User: The site on this ABM domain-containing protein mixes aromatic and other nonpolar side chains with acidic and basic ones, so a binder has to cover greasy surface while accommodating the charges around it.

The target sequence: MFAVVYRWRVRPGKEQLLVDGWHRVTVAIHQECGSYGSRLHKADDGTWVAYARWPDRETREKCGTPDPEGEAMMREAIAEYFPETRLTLVDDLLAEPETD

The starting nanobody: QVQLVESGGGSVQAGGSLRLSCAASGSILLFSVVGWFRQAPGKEREGVAALRVGSGKAYYADSVKGRFTVSLDNAKNTVYLQMNSLKPEDTALYYCAANYWFFSRVLEEDAYFYWGQGTQVTVSA

A model of the two together, with the target as the first chain:
């Protein structure tokens, strides 16, 4: 299991555009490259943080850019980019929320 | 704060070669993409070459294919643009650019957030 954390600042008023663009990109790379999806967060400091999962580094490195429209939406929405953080899973202790 | 610095520009005769360097203040491996752009007097800045850092895939404008090569030297923390068979129309101010996200239209300026100051290349007939 390989994961990547992305961090961005979003242009004022373009927050939904980032959400929609990232949604499109996540769906496309899952369908075409076999990624394990992502979670997009808004952090308390006003930055936006995405956690994306992959089976391995090689699968991610081979993935192209299958949704140019989603990319264009992200490019319009993002004011500032930060270095990605690459993560190797060491221990997975996440629990699913309980349902009644 | 990321800084990009170009070097290696200069004057050469047509048919000659130059190698440009782009150094980053942080690790260049953290970028997703590094690109080279140029601006000739009176013209718009245009994408010349780009390198997707993770995969090593290179992209070139049609006008430079077969003559220019982009590469990465990880040990020296440097991206190079090798320019061979230079022509007078290659005369321009050359810029290094980078971003932490790879966009598919990789030779367009808006794919890049970080820019160097440029290095001059002059090719005489």
């Amino acid at each position: 299991m390989f994961a990547v954390v992305y961090r961005w600042r979003v242009r004022p008023g373009k927050e939904q555009l980032l959400v929609d663009g990232w949604h499109r990109v996540t769906v496309a790379i899952h369908q075409e490259c076999g990624s394990y999806g992502s979670r997009l967060h808004k952090a308390d400091d006003g930055t936006w943080v995405a956690y994306a999962r992959w089976p391995d580094r090689e699968t991610r490195e081979k993935c192209g850019t299958p949704d140019p429209e989603g990319e264009a939406m992200m490019r319009e929405a993002i004011a500032e980019y930060f270095p990605e953080t690459r993560l190797t899973l060491v221990d997975d202790l996440l629990a699913e929320p309980e349902t009644d | 704060q990321v800084q990009l610095v170009e070097s290696g520009g200069g004057s050469v005769q047509a048919g000659g070669s130059l190698r440009l360097s782009c150094a980053a203040s942080g690790s260049i491996l953290l970028f997703s993409v590094v690109g080279w752009f140029r601006q000739a007097p009176g013209k718009e800045r245009e994408g010349v070459a780009a390198l997707r850092v993770g995969s090593g895939k290179a992209y070139y404008a049609d006008s430079v294919k077969g003559r220019f090569t982009v590469s990465l030297d990880n040990a020296k923390n440097t991206v190079y643009l090798q320019m061979n068979s230079l022509k007078p129309e290659d005369t321009a101010l050359y810029y290094c650019a980078a971003n932490y996200w790879f966009f598919s239209r990789v030779l367009e300026e808006d794919a890049y957030f970080y820019w160097g100051q440029g290095t001059q290349v002059t090719v005489s007939a």

How do they meet?

Advisor: Every structure and every effect on binding here is a computational prediction, not a measurement. Numbering runs sequentially along each chain, with no antibody scheme. The binder's CDR3 makes most of the contacts, covering the target's A79 to P83 stretch and reaching helix residues E71, M74 and R75. CDR1 and CDR2 also touch the target.

User: Binder F113, in CDR3, rests against target A79, E80 and Y81. Characterise the binding outcome of F113→K.

Advisor: Greatly impaired binding is predicted, with no reliable placement of the binder. A charged side chain probably suits this contact poorly. The starting design remains the parent sequence, on which replacements are made.

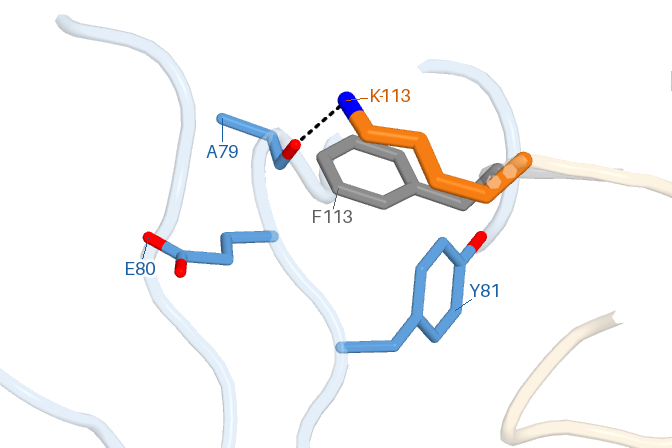
F113→K beside target A79, E80 and Y81, with the old side chain gray, the new one orange and target residues blue. Only one of the repeated predictions is pictured each time, with dashes for its possible hydrogen bonds; the discussion ignores those that don't recur across predictions.

User: Binder F102, in CDR3, lies against target T65. True or false: the F102→Y design and the parent sequence bind about equally?

Advisor: False; it is predicted to bind far better and becomes the parent sequence. Y102 meets target R60 and E61 and hydrogen-bonds to the E61 backbone, suggesting that the added hydroxyl anchors the ring. Binder R52 gains a hydrogen bond to target T65, although binder W101 and F103 lose some packing.

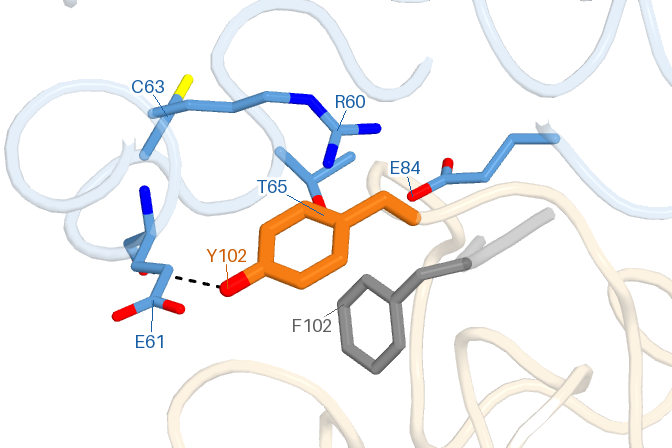
F102→Y with target R60, E61, C63 and T65.

User: In CDR3, binder W101 now touches target Y6, W8, E71, M74 and Y81, while binder A111 grazes target E71 and R75. What's the verdict on W101→M/A111→V?

Advisor: Favorable: stronger predicted binding, so both replacements carry forward. M101 keeps those contacts except E71, and V111 only brushes R75. The binder shifts, and its S32 gains a hydrogen bond to target E84. Flexible methionine may fit the aromatic cluster more easily, but neither replacement can be credited alone.

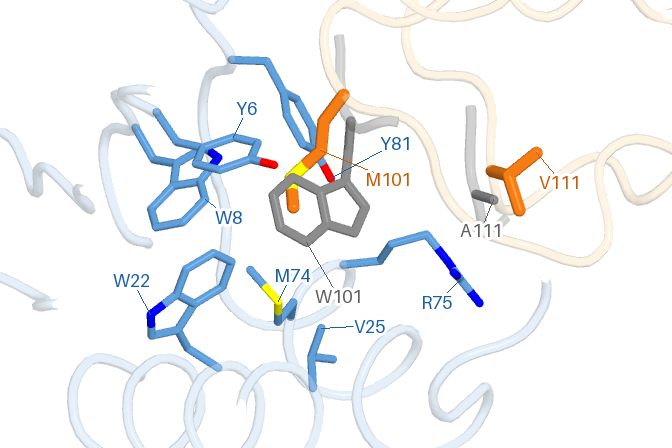
W101→M/A111→V with target Y6, W8, M74, R75 and Y81.

User: Binder G54, in CDR2, just reaches target E61. Is G54→A predicted to bind more strongly?

Advisor: No, it appears comparable, and glycine stays. A54 skims target R86, while binder R52 and S55 gain polar contacts with target E61 for no clear benefit. The position seems peripheral enough to tolerate a methyl group.

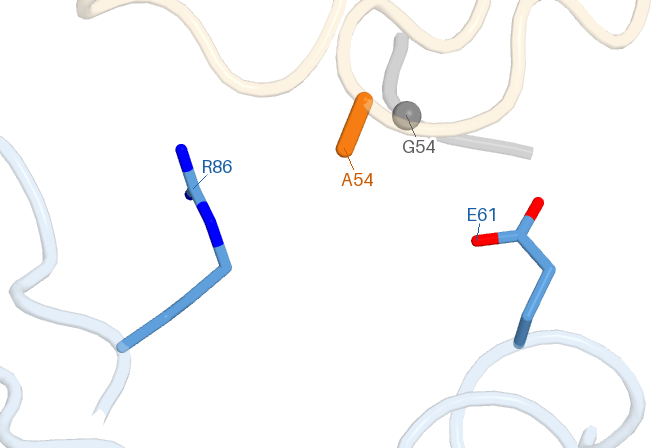
G54→A with target E61 and R86.

User: Binder S32, in CDR1, hydrogen-bonds to target E84. Evaluate S32→R: better binder, worse binder, or equivalent?

Advisor: A better binder, as modelled, and the new parent sequence. R32 lies against E84 and forms a salt bridge with it. It also comes near the target's positive R60 and R86, but pairing with the acid apparently outweighs that repulsion.

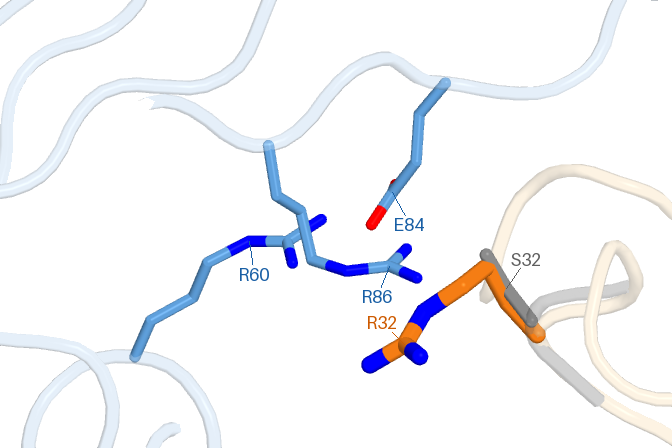
S32→R with target R60, E84 and R86.

User: Binder S55, in CDR2, grazes target E61, and binder F103, in CDR3, sits against target E71, M74, R75 and Y81. Characterise the outcome of S55→N/F103→L.

Advisor: Impaired binding is predicted, so neither is kept. N55 hydrogen-bonds to the E61 backbone, but L103 loses M74, and binder M101 loses target Y6 and M74. Looser nonpolar packing is a plausible cause, though the replacements' effects cannot be separated.

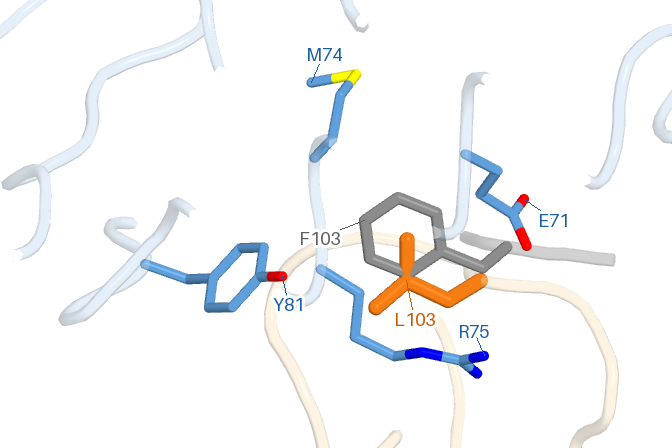
F103→L with target E71, M74, R75 and Y81.

User: In CDR3, binder N99 touches target Y81, and binder Y100 covers target Y81, F82 and P83. True or false: N99→Y/Y100→S binds about as well as the parent sequence?

Advisor: False; predicted binding is far worse, with no dependable bound arrangement, and the pair is dropped. Serine may leave the aromatic and proline surface uncovered, tyrosine at 99 may crowd it, or both.

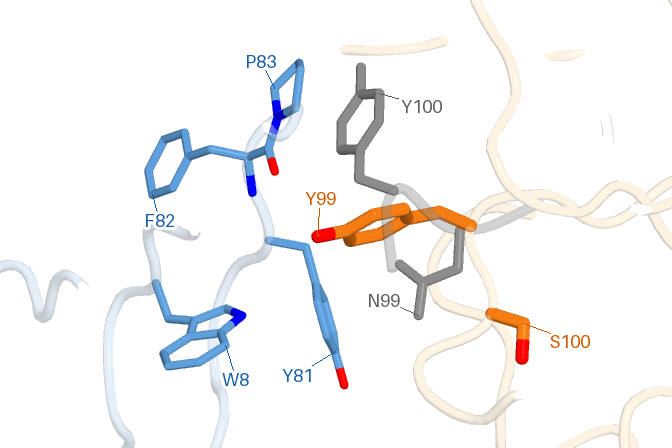
N99→Y/Y100→S overlaid on the parent's pose, with target W8, Y81, F82 and P83.

User: Binder F103 still contacts target E71, M74, R75 and Y81. What's the verdict on F103→D?

Advisor: Unfavorable: much weaker predicted binding, so phenylalanine stays. The binder's position becomes uncertain. Although target R75 offers a positive charge, aspartate probably sacrifices the ring's packing and puts an acid near target E71.

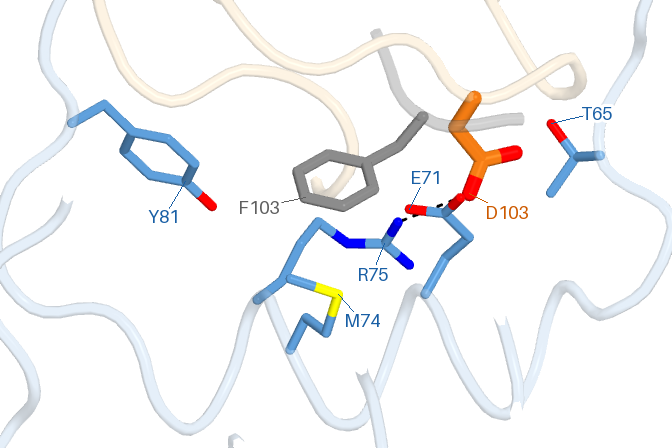
F103→D with target E71, M74, R75 and Y81.

User: Binder D110, in CDR3, holds target R75 through a salt bridge and a backbone hydrogen bond. Is D110→Y predicted to bind more strongly?

Advisor: No, it appears to bind far more weakly and is set aside. No trustworthy complex emerges. A neutral, bulky tyrosine cannot reproduce the charge pair, which likely helps fasten CDR3 to the target helix.

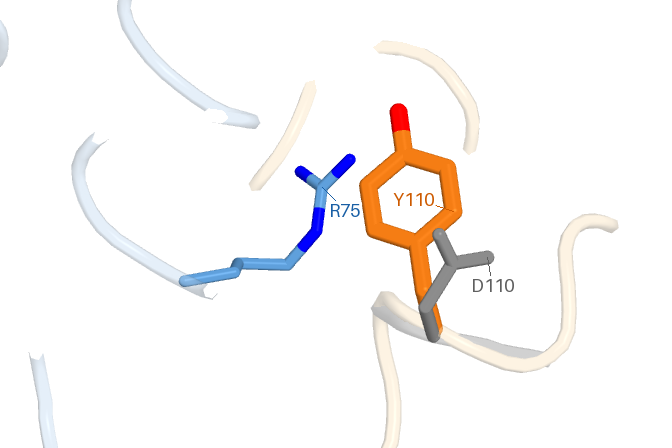
D110→Y overlaid on the parent's pose, with target R75.

User: Binder R52, in CDR2, hydrogen-bonds to the backbone of target C63. Evaluate R52→D: better, worse, or equivalent?

Advisor: A worse binder by prediction, so arginine stays. D52 makes no consistent target contact. Aspartate is probably too short to reach this loop, and its side chain cannot donate a hydrogen bond to a backbone carbonyl.

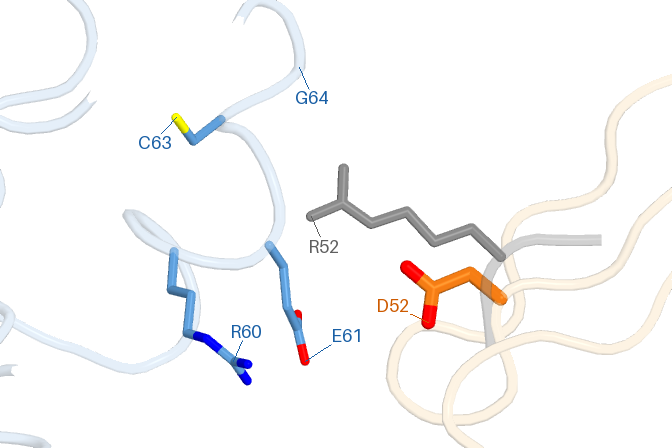
R52→D with target R60, E61, C63 and G64.

User: Binder F113 now rests on target A79 and Y81. Characterise the outcome of F113→I.

Advisor: Essentially unchanged binding is predicted, and the parent sequence stands. I113 keeps Y81 but not A79. Binder N99 and Y114 lose their contacts with target Y81, while binder S104 picks up target P66. Together with the lysine result, this suggests that nonpolar character matters more here than a ring.

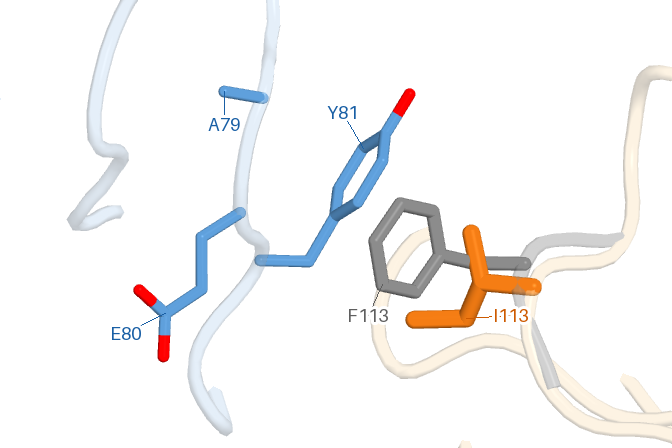
F113→I with target A79, E80 and Y81.

User: Binder Y100 spans target Y81, F82 and P83. True or false: the Y100→E design and the parent sequence bind about equally?

Advisor: False; it is computed to bind far worse and is discarded. There is no reliable complex to inspect, but a carboxylate would presumably give up water against this largely nonpolar patch with little in return.

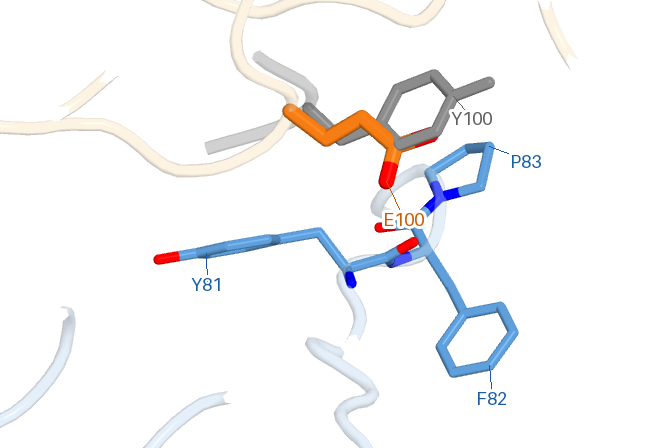
Y100→E overlaid on the parent's pose, with target Y81, F82 and P83.

User: Binder N99 touches target Y81. Binder S104, also in CDR3, touches target T65 and hydrogen-bonds to target E71 through both backbone and side chain. What's the verdict on N99→Q/S104→G?

Advisor: Unfavorable: weaker binding is expected, and neither carries forward. Q99 still meets Y81, while G104 retains only the backbone bond to E71. Losing the hydroxyl and loosening the loop could explain this, though glutamine may contribute.

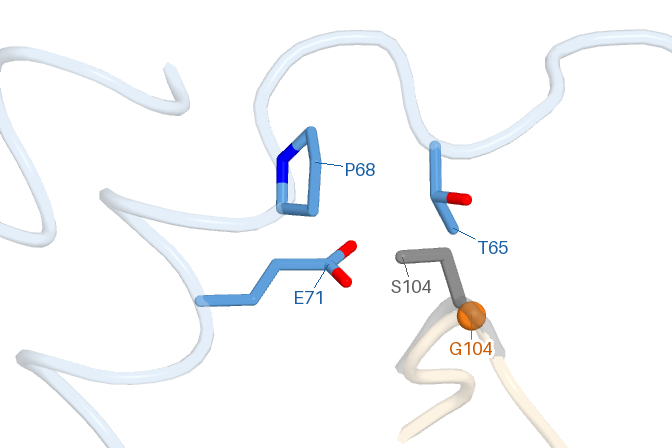
S104→G with target T65, P68 and E71.

User: Is Y100→Q, replacing the binder ring that lies over target Y81, F82 and P83, predicted to bind more strongly?

Advisor: No, it appears to bind much more weakly, without a well-defined placement, so tyrosine stays. Glutamine is neutral, which suggests that charge alone does not explain the glutamate result. Loss of the broad ring is the likelier shared cause.

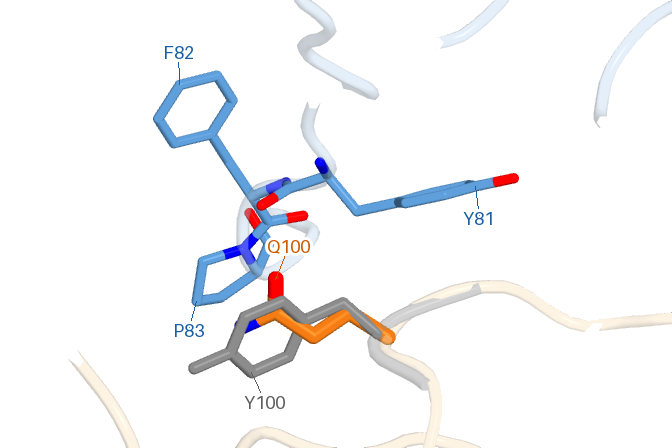
Y100→Q overlaid on the parent's pose, with target Y81, F82 and P83.

User: Binder Y100 covers that same patch, and binder Y114, in CDR3, hydrogen-bonds to the backbone of target Y81. Evaluate Y100→M/Y114→R: better, worse, or equivalent?

Advisor: A far worse binder in the prediction, and it is not kept. The complex is too uncertain to show new contacts. Methionine may be a poor substitute for a flat ring, but arginine at 114 could also be responsible.

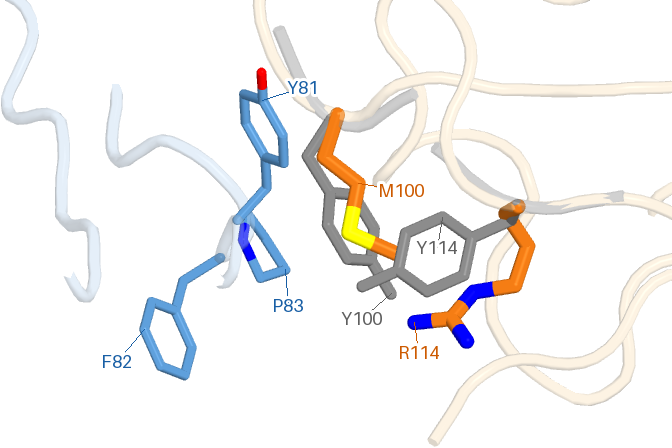
Y100→M/Y114→R overlaid on the parent's pose, with target Y81, F82 and P83.

User: Binder N99 and F113 both touch target Y81, and F113 also meets target A79. Characterise the outcome of N99→Y/F113→Y.

Advisor: Severely impaired binding is predicted, with no settled binding mode, and the parent sequence holds. Both designs containing N99→Y fare badly, which hints at crowding near Y81, but neither isolates that replacement.

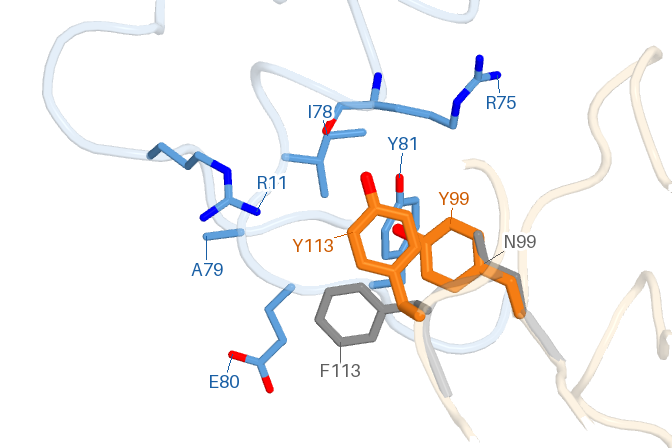
N99→Y/F113→Y overlaid on the parent's pose, with target I78, A79, E80 and Y81.

User: Binder L29, in CDR1, has no consistent target contact, and binder Y102 now only brushes target G64, T65 and E71. True or false: L29→S/Y102→I binds about as well as the parent sequence?

Advisor: False; it is predicted to bind worse and is dropped. Neither new residue keeps a regular contact. Binder M101 loses target Y6 and binder R105 loses target P68, while other contacts appear. The effect may be indirect; the contacts do not clearly explain it.

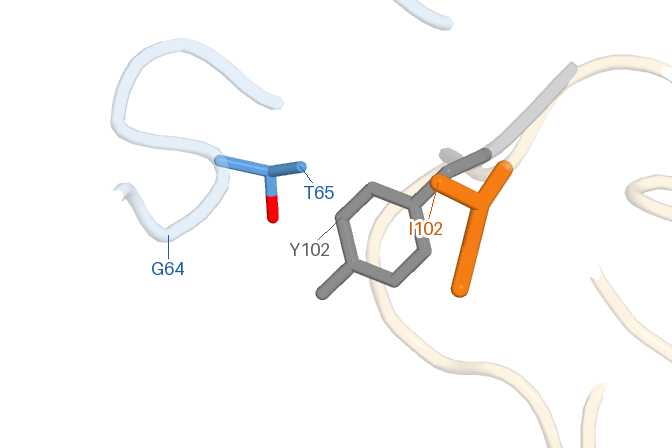
Y102→I with target G64 and T65.

User: Which design comes out best overall?

Advisor: The one carrying S32→R/W101→M/F102→Y/A111→V, predicted to bind far better than the start, with a confidently modelled interface.

Its sequence: QVQLVESGGGSVQAGGSLRLSCAASGSILLFRVVGWFRQAPGKEREGVAALRVGSGKAYYADSVKGRFTVSLDNAKNTVYLQMNSLKPEDTALYYCAANYMYFSRVLEEDVYFYWGQGTQVTVSA

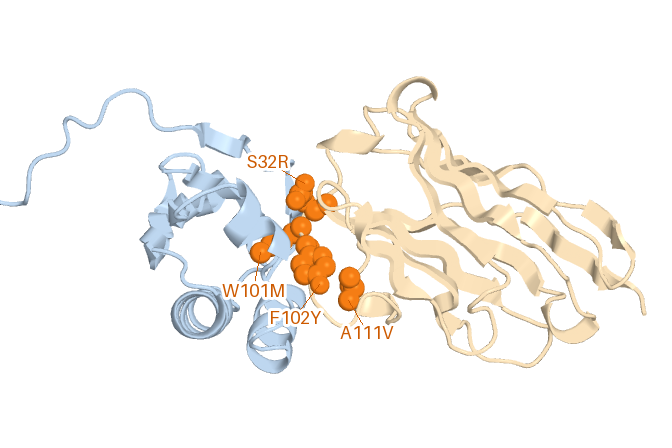
The whole final complex, with the target pale blue, the binder pale orange and side chains that differ from the start as orange spheres.

User: What does this target want from a binder?

Advisor: The predictions favor nonpolar CDR3 packing around target Y81. On the binder, that means tyrosine at 100 over target Y81 to P83, phenylalanine at 103 against the helix, and phenylalanine or isoleucine at 113. Methionine at 101, facing target Y6, W8 and M74, is favored together with valine at 111. Tyrosine is preferred to phenylalanine at 102, though its initial hydrogen bond does not persist.

Around that core, they favor matched polar partners: binder R32 with target E84, binder D110 with target R75, binder R52 with the target C63 backbone and, less certainly, binder S104 with target E71.

They disfavor lysine at binder position 113, acids at 52, 100 or 103, glutamine at 100, and trading the acid at 110 for tyrosine. A bulky ring at 99 also looks risky, though that evidence comes only from paired replacements.